# Designing a minibinder for a clostridial DUF1492 protein

The target is a DUF1492 domain-containing protein from Clostridia. Its binding site is mostly helical, with aromatic side chains set among acidic and basic ones. A 73-residue minibinder meets this surface mainly through its first and third helices.

Target sequence: MNPKAYMEEAERLRHRIFRKEHEIDCIRQSAEGIGGKGGDSPKTVSPEPHKMEIAVEKILSLEEEIEETKMELQHLMHEMRKQIQKVADADSRDLLTKRYLEFKPWKVVASELDYSVQHIYYLHNKALEKLRVHQSS

Starting binder: DELTPDERFYASFDMLDELEELYRSMRREGGASDAHREAFWAIRSKYRKLFEEGLVSEDLAERVAAVEAKMAQ

Structure prediction before any mutation:
């Protein structure tokens, strides 16, 4: 798999998860306003007597969608892990794992591997060459 | 001091990842601290060129908006 295409697809799935998690947070905040805020709001026969039930049902639906998306992401990452495992050089495998499977920023990868950020960029290019060779064969 | 196309590509993912971690940190702590607000400003400063050159994707804009909303709570 092309590393850039992999990163784009992985980010698309991760963003879908993030968007749904944020939506759940928003629903929960609105539900806190319904159930937790006593105030000067007039008591009426509620035109929506099921607001809490609707909120809970939406949250459960979003949680299911998140799990489905996580399974898609895990499948995509498993395929990348297989490609990384074919690289003979342990240092290259470690760098690729941190970047493509752990999604760590380059500054974090450099710090964990005790290299400068500039040197990490050089090592990344060398690791990608090794990854390509195994993909082509 | 311009980024190459490859460097720009990975920088956009780094920014997204840093924003996501900030959001999740605020979720874990039940709100935004001064440290969280400082971290947000540092992220925006670090990646200023991506914003100024119009390289902000819809996903990045949504993530920024989500972080800002969480900090306003």
């Amino acid at each position: 798999m092309n590393p850039k295409a992999y990163m784009e697809e992985a980010e698309r799935l991760r963003h879908r998860i993030f968007r749904k998690e944020h939506e759940i947070d928003c629903i929960r905040q609105s539900a806190e306003g319904i159930g937790g805020k006593g105030g000067d709001s007039p008591k009426t026969v509620s035109p929506e007597p099921h607001k809490m039930e609707i909120a809970v049902e939406k949250i459960l639906s979003l949680e299911e969608e998140i799990e489905e998306t996580k399974m898609e992401l895990q499948h995509l990452m498993h395929e990348m892990r297989k490609q990384i495992q074919k690289v003979a050089d342990a240092d290259s495998r470690d760098l690729l794992t941190k970047r493509y499977l752990e999604f760590k920023p380059w500054k974090v990868v450099a710090s964990e591997l005790d290299y400068s950020v500039q040197h990490i960029y050089y090592l990344h290019n060398k690791a990608l060459e090794k990854l390509r060779v195994h993909q082509s064969s | 001091d311009e980024l190459t196309p490859d460097e720009r590509f990975y920088a956009s993912f780094d920014m997204l990842d840093e924003l996501e971690e900030l959001y999740r940190s605020m979720r874990r702590e039940g709100g935004a601290s001064d440290a969280h607000r400082e971290a947000f400003w540092a992220i925006r400063s670090k990646y200023r060129k991506l914003f100024e050159e119009g390289l902000v994707s819809e996903d990045l804009a949504e993530r920024v908006a989500a972080v800002e909303a969480k900090m306003a709570q």

All structures and changes in binding described here are computed, not measured. Each variant makes substitutions in the parent sequence, meaning the best binder so far, and is compared with it.

## Helix 3 and the target's aromatic patch

What happens when the binder takes D59L and A69S together?

Prediction: Binding is stronger in the model, and both substitutions enter the parent sequence. On helix 3, Leu59 lies against target His15, as the aspartate did, while Ser69 grazes target His22, where alanine had no lasting contact. A nonpolar neighbour may suit the His15 ring, but either substitution could be responsible.

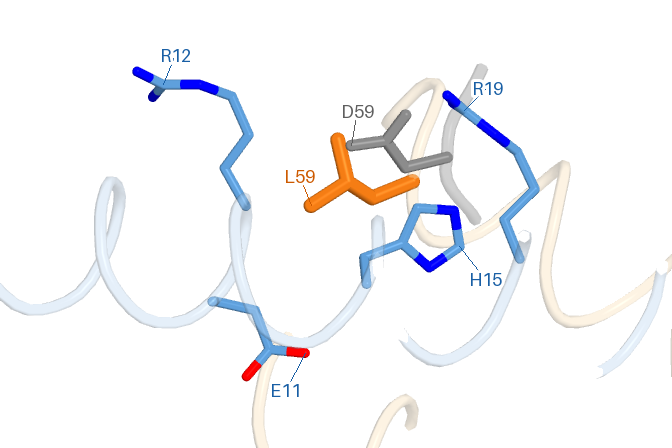
D59L beside target Glu11, Arg12, His15 and Arg19, with the old side chain in gray, the new one in orange and target residues in blue. Throughout, dashed lines are the polar contacts of just the one model drawn; a bond that most other predictions lack is treated as absent in the text.

How does the pair Y10I and R63W fare?

Prediction: Computed affinity falls sharply, and the variant cannot be placed reliably on the target. In the parent, binder Tyr10 nestles against target Trp106, Tyr121 and His124 and hydrogen bonds to His124 and Asn125. Binder Arg63 forms a salt bridge with target Glu11, hydrogen bonds to His15 and rests on Phe18. Isoleucine lacks the ring and hydroxyl, and tryptophan the charge, so either loss could matter.

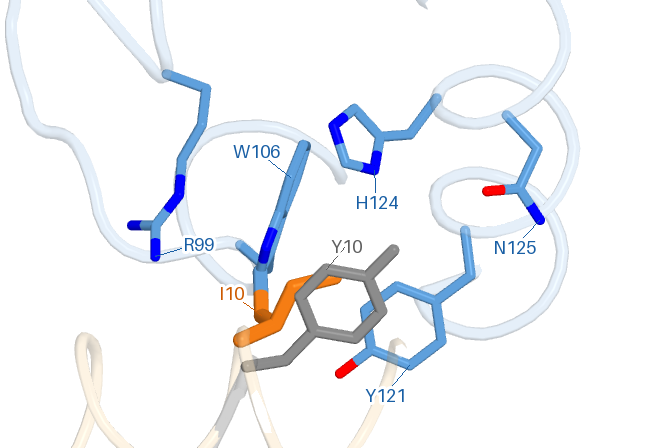
Y10I among target Arg99, Trp106, Tyr121, His124 and Asn125.

What does S69N do near the end of helix 3?

Prediction: The variant underperforms in silico, so Ser69 stays. Asparagine packs against target His22 and hydrogen bonds to it, whereas serine only brushes it. This closer contact does not explain the decline.

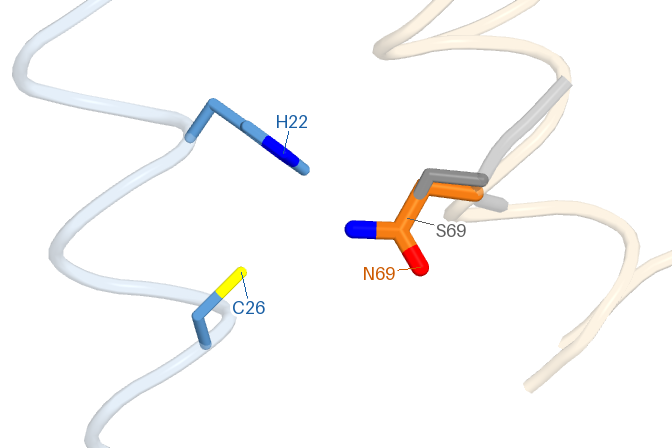
S69N near target His22 and Cys26.

What if L59M exchanges one nonpolar side chain for another?

Prediction: Modelled affinity rises, and Met59 is carried forward. It keeps leucine's contact with target His15 and also reaches Glu11. The longer, unbranched chain probably fits better across the histidine ring and the carbon portion of the glutamate.

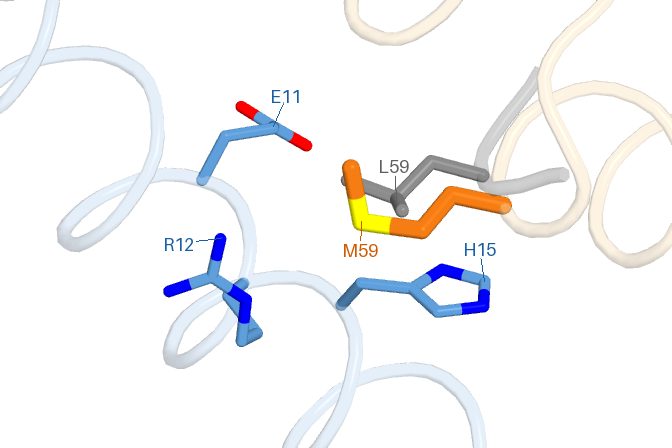
L59M alongside target Glu11, Arg12 and His15.

## The target's helical face, from Glu11 to Asp25

How does helix 1 respond to Y23R?

Prediction: Binding is expected to be far weaker, and no dependable model of the complex emerges. Binder Tyr23 normally lies against target Phe18 and His22 while hydrogen bonding to His22 and Asp25. Arginine could in principle pair with Asp25, but this spot appears to favor an aromatic ring with a polar tip.

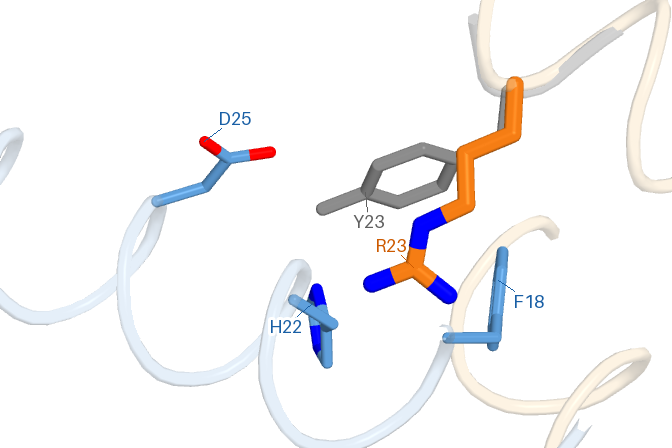
Y23R, with the variant laid onto the parent's pose, beside target Phe18, His22 and Asp25.

What comes of L16R, opposite target Glu11?

Prediction: Computed binding is weaker, and Leu16 remains. Arginine preserves leucine's packing against Glu11 and adds a salt bridge, while binder Asp17 no longer sits close to that like charge. These changes look favorable and leave the result unexplained. One possible cost is stripping water from a charged group.

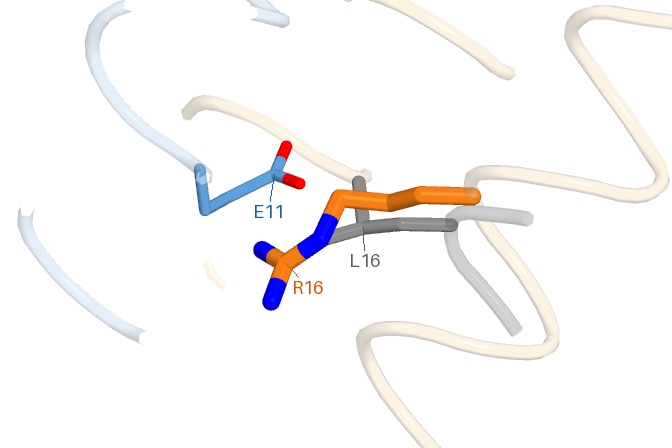
L16R opposite target Glu11.

What about combining R24Y with E62D?

Prediction: Modelled affinity is essentially unchanged, and neither substitution is kept. Binder position 24 trades a salt bridge with target Glu21 for a hydrogen bond to it and packing against Phe18. On helix 3, Asp62 retains glutamate's hydrogen bond to target His15 and salt bridge with Arg19. A neutral pair need not mean that each substitution is neutral.

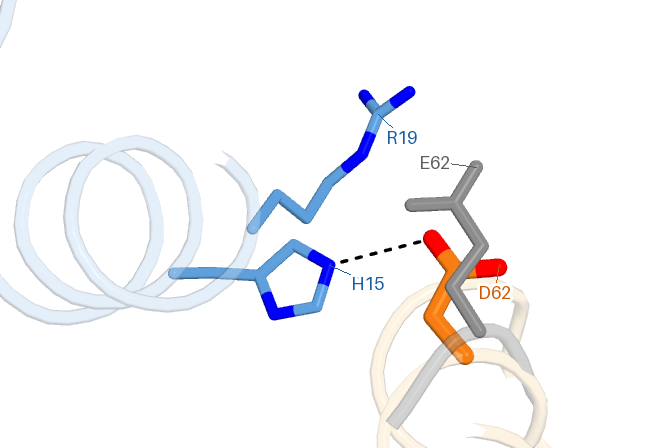
E62D facing target His15 and Arg19.

## Around target Glu11 and Lys4

Where do F13M and R63P leave the binder?

Prediction: It underperforms badly in silico, with no convincing placement on the target. The variant gives up the ring of binder Phe13, which covers target Met7, Glu8 and Glu11, and the side chain of binder Arg63, which links target Glu11, His15 and Phe18. Proline may also distort helix 3, though these effects cannot be separated.

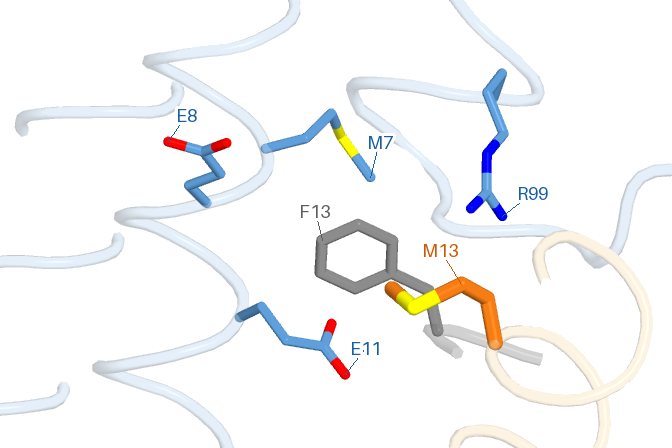
F13M with target Met7, Glu8, Glu11 and Arg99.

What is the effect of Y23N with R63M?

Prediction: Computed affinity drops steeply. Binder Asn23 still touches target Phe18 but loses tyrosine's hydrogen bonds to His22 and Asp25. Binder Met63 lies against target His15 and Phe18 without arginine's salt bridge or hydrogen bond. Both positions keep some packing and shed their polar contacts, which plausibly accounts for the combined loss.

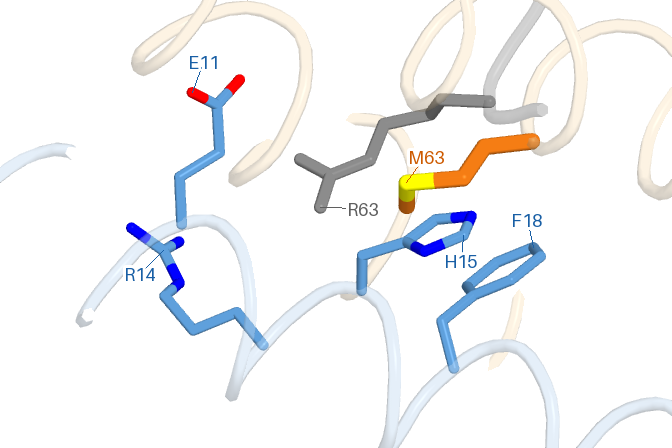
R63M beside target Glu11, Arg14, His15 and Phe18.

How do D6E and L16K, both on helix 1, affect the interface?

Prediction: Binding is much weaker in the model, and the binder shifts on the target. Binder Asp6 had a salt bridge with target Lys4, and binder Leu16 rested on target Glu11. Neither replacement holds a stable contact, even though each carries the charge that would complement the old partner.

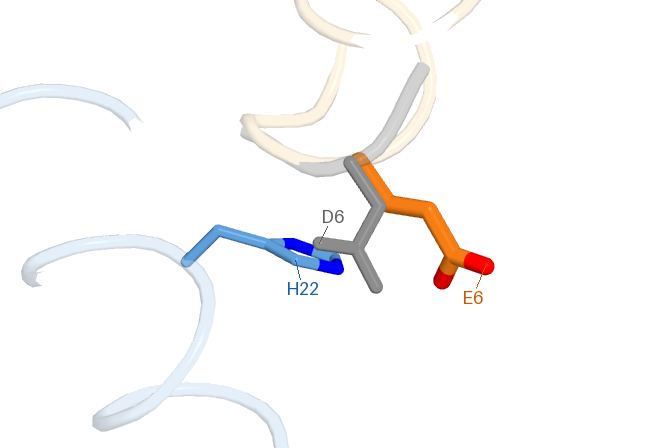
D6E, with the parent binder laid onto the new pose and target His22 drawn.

What if D6M is paired with M59S?

Prediction: Expected affinity falls a long way. Binder Met6 loses the salt bridge to target Lys4 and merely skims Asn125. Binder Ser59 still touches target His15 but replaces methionine's packing against Glu11 with a hydrogen bond. The lost charge, the smaller nonpolar surface or both may be responsible.

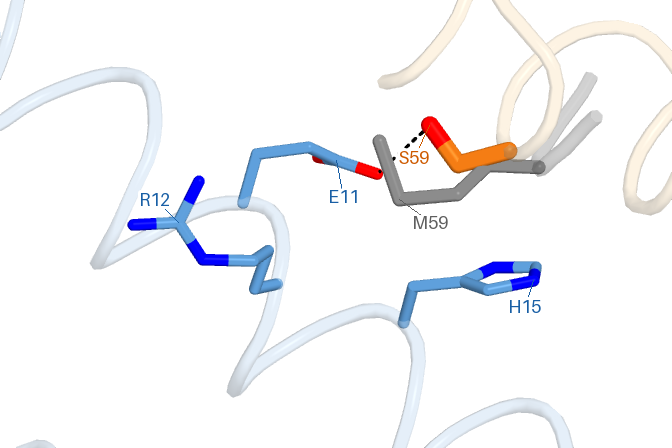
M59S near target Glu11, Arg12 and His15.

## The aromatic patch and the target's arginines

What does Y10L do by itself?

Prediction: The variant underperforms by a wide margin in silico. Leucine keeps contact with target Trp106 but loses tyrosine's packing against His124 and its hydrogen bond, in this parent, to target Tyr100. Hydrophobicity alone seems insufficient here, and the ring's reach and its hydroxyl may both count.

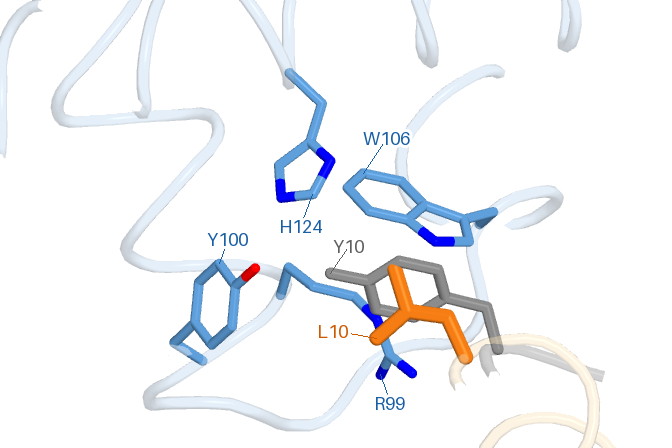
Y10L among target Arg99, Tyr100, Trp106 and His124.

And how does E62D fare alone?

Prediction: Modelled binding is weaker, so Glu62 stays. Glutamate hydrogen bonds to target His15 and pairs with Arg19, while aspartate, one carbon shorter, now hardly reaches either. Because aspartate kept those contacts alongside R24Y, the cost of shortening seems to depend on context, and binder Tyr24 may have compensated there.

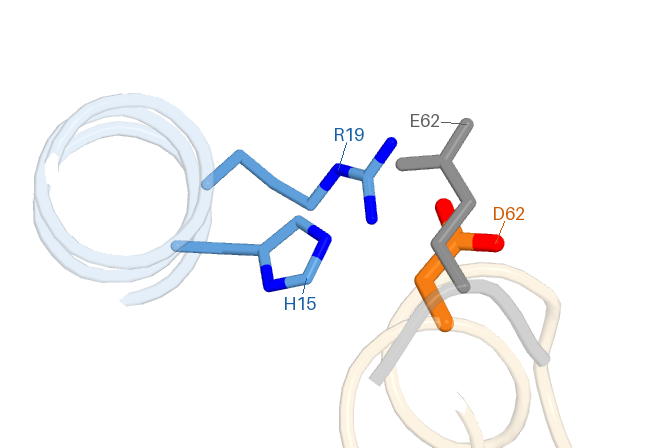
E62D with target His15 and Arg19.

What follows when D14N and R63M each remove a charge?

Prediction: Computed binding is far weaker. Binder Asp14 had paired with target Arg99 and touched Pro105, whereas asparagine hydrogen bonds to target Tyr121. Binder Met63 keeps only the contact with target Phe18. Every variant replacing Arg63 has fared much worse, which suggests it matters, but each also carries a second substitution.

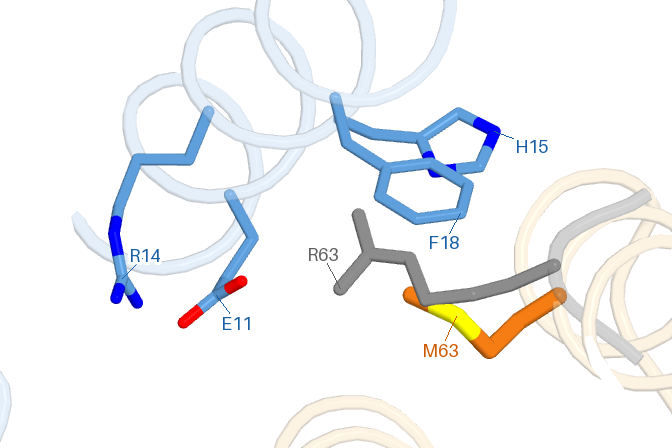
R63M amid target Glu11, Arg14, His15 and Phe18.

## Near target His22 and the edges of the site

How does K70Q play out near the binder's C terminus?

Prediction: Affinity falls in the model, and Lys70 is retained. Lysine lightly touches target Asp25, while glutamine brushes target His22 and Gln29. Losing a positive charge near Asp25 may matter, although such faint contacts explain little.

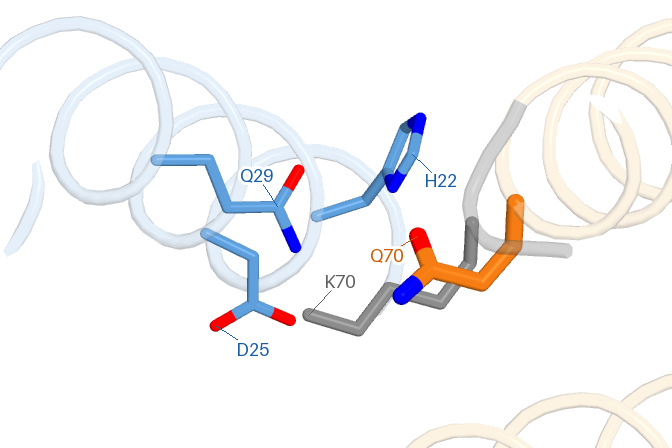
K70Q near target His22, Asp25 and Gln29.

What happens with A66M, a turn earlier on helix 3?

Prediction: The variant outperforms its parent in silico and becomes the parent sequence. Alanine already touches target Phe18 and His22, and methionine extends that packing to Arg19. Its flexible chain probably fills space between the rings and the arginine's stem. Distant contacts also change: binder Tyr10 trades its hydrogen bond to target Tyr100 for bonds to Asn125 and the Tyr121 backbone, and binder Asp14 loses its salt bridge with target Arg99.

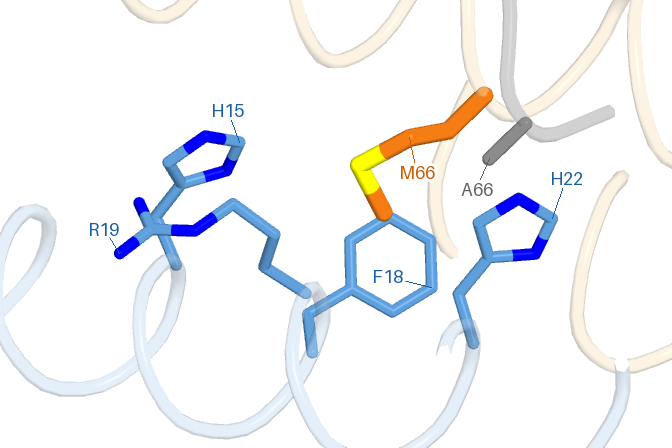
A66M among target His15, Phe18, Arg19 and His22.

What do F9M and G31K do together?

Prediction: Expected binding is weaker, and neither is adopted. Binder Phe9 lies across target Lys4 and Met7, while methionine reaches only Lys4. Binder position 31 sits in a loop, with no persistent target contact before or after. Reduced packing is a plausible cause, but replacing a flexible loop glycine could also contribute.

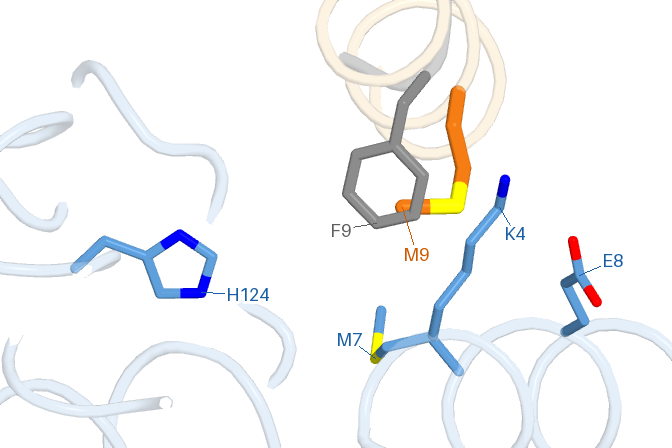
F9M beside target Lys4, Met7, Glu8 and His124.

## The whole interface

The best design carries D59M, A66M and A69S relative to the start. Its predicted binding is far stronger than the starting binder's, and its interface is modelled with confidence.

Final binder: DELTPDERFYASFDMLDELEELYRSMRREGGASDAHREAFWAIRSKYRKLFEEGLVSEMLAERVAMVESKMAQ

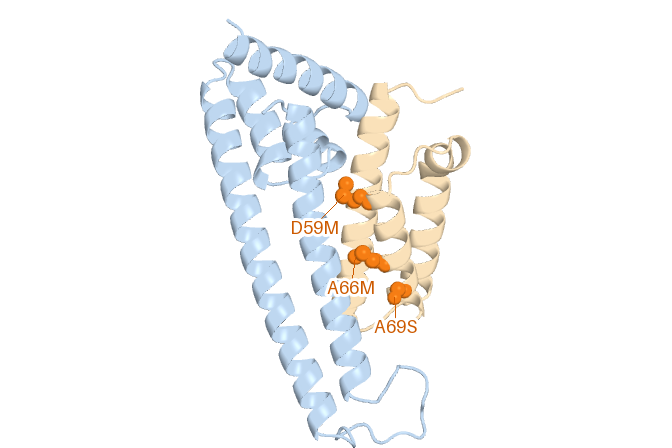
The final complex, with the target in pale blue, the binder in pale orange and side chains that differ from the start as orange spheres.

On binder helix 1, the predictions favor tyrosines that both pack and hydrogen bond: Tyr10 against target Trp106, Tyr121 and His124, and Tyr23 against target Phe18, His22 and Asp25. They also prefer leucine to a positive residue at position 16. Keeping binder Asp6, Phe9, Phe13 and Asp14 looks prudent, though that evidence comes only from paired substitutions.

On helix 3, they favor methionine at position 59, across target Glu11 and His15, and at position 66, among target Phe18, Arg19 and His22. Between these, binder Glu62 and probably Arg63 supply long charged side chains that reach target Arg19 and Glu11, respectively. At the rim, serine is preferred to asparagine at binder position 69, and lysine to glutamine at 70.

The predictions argue against replacing the two interface tyrosines with nonaromatic residues, shortening binder Glu62 on its own, or accepting a substitution simply because it adds a hydrogen bond or salt bridge. They favor broader nonpolar packing from helix 3, with the central aromatic and charged contacts left in place.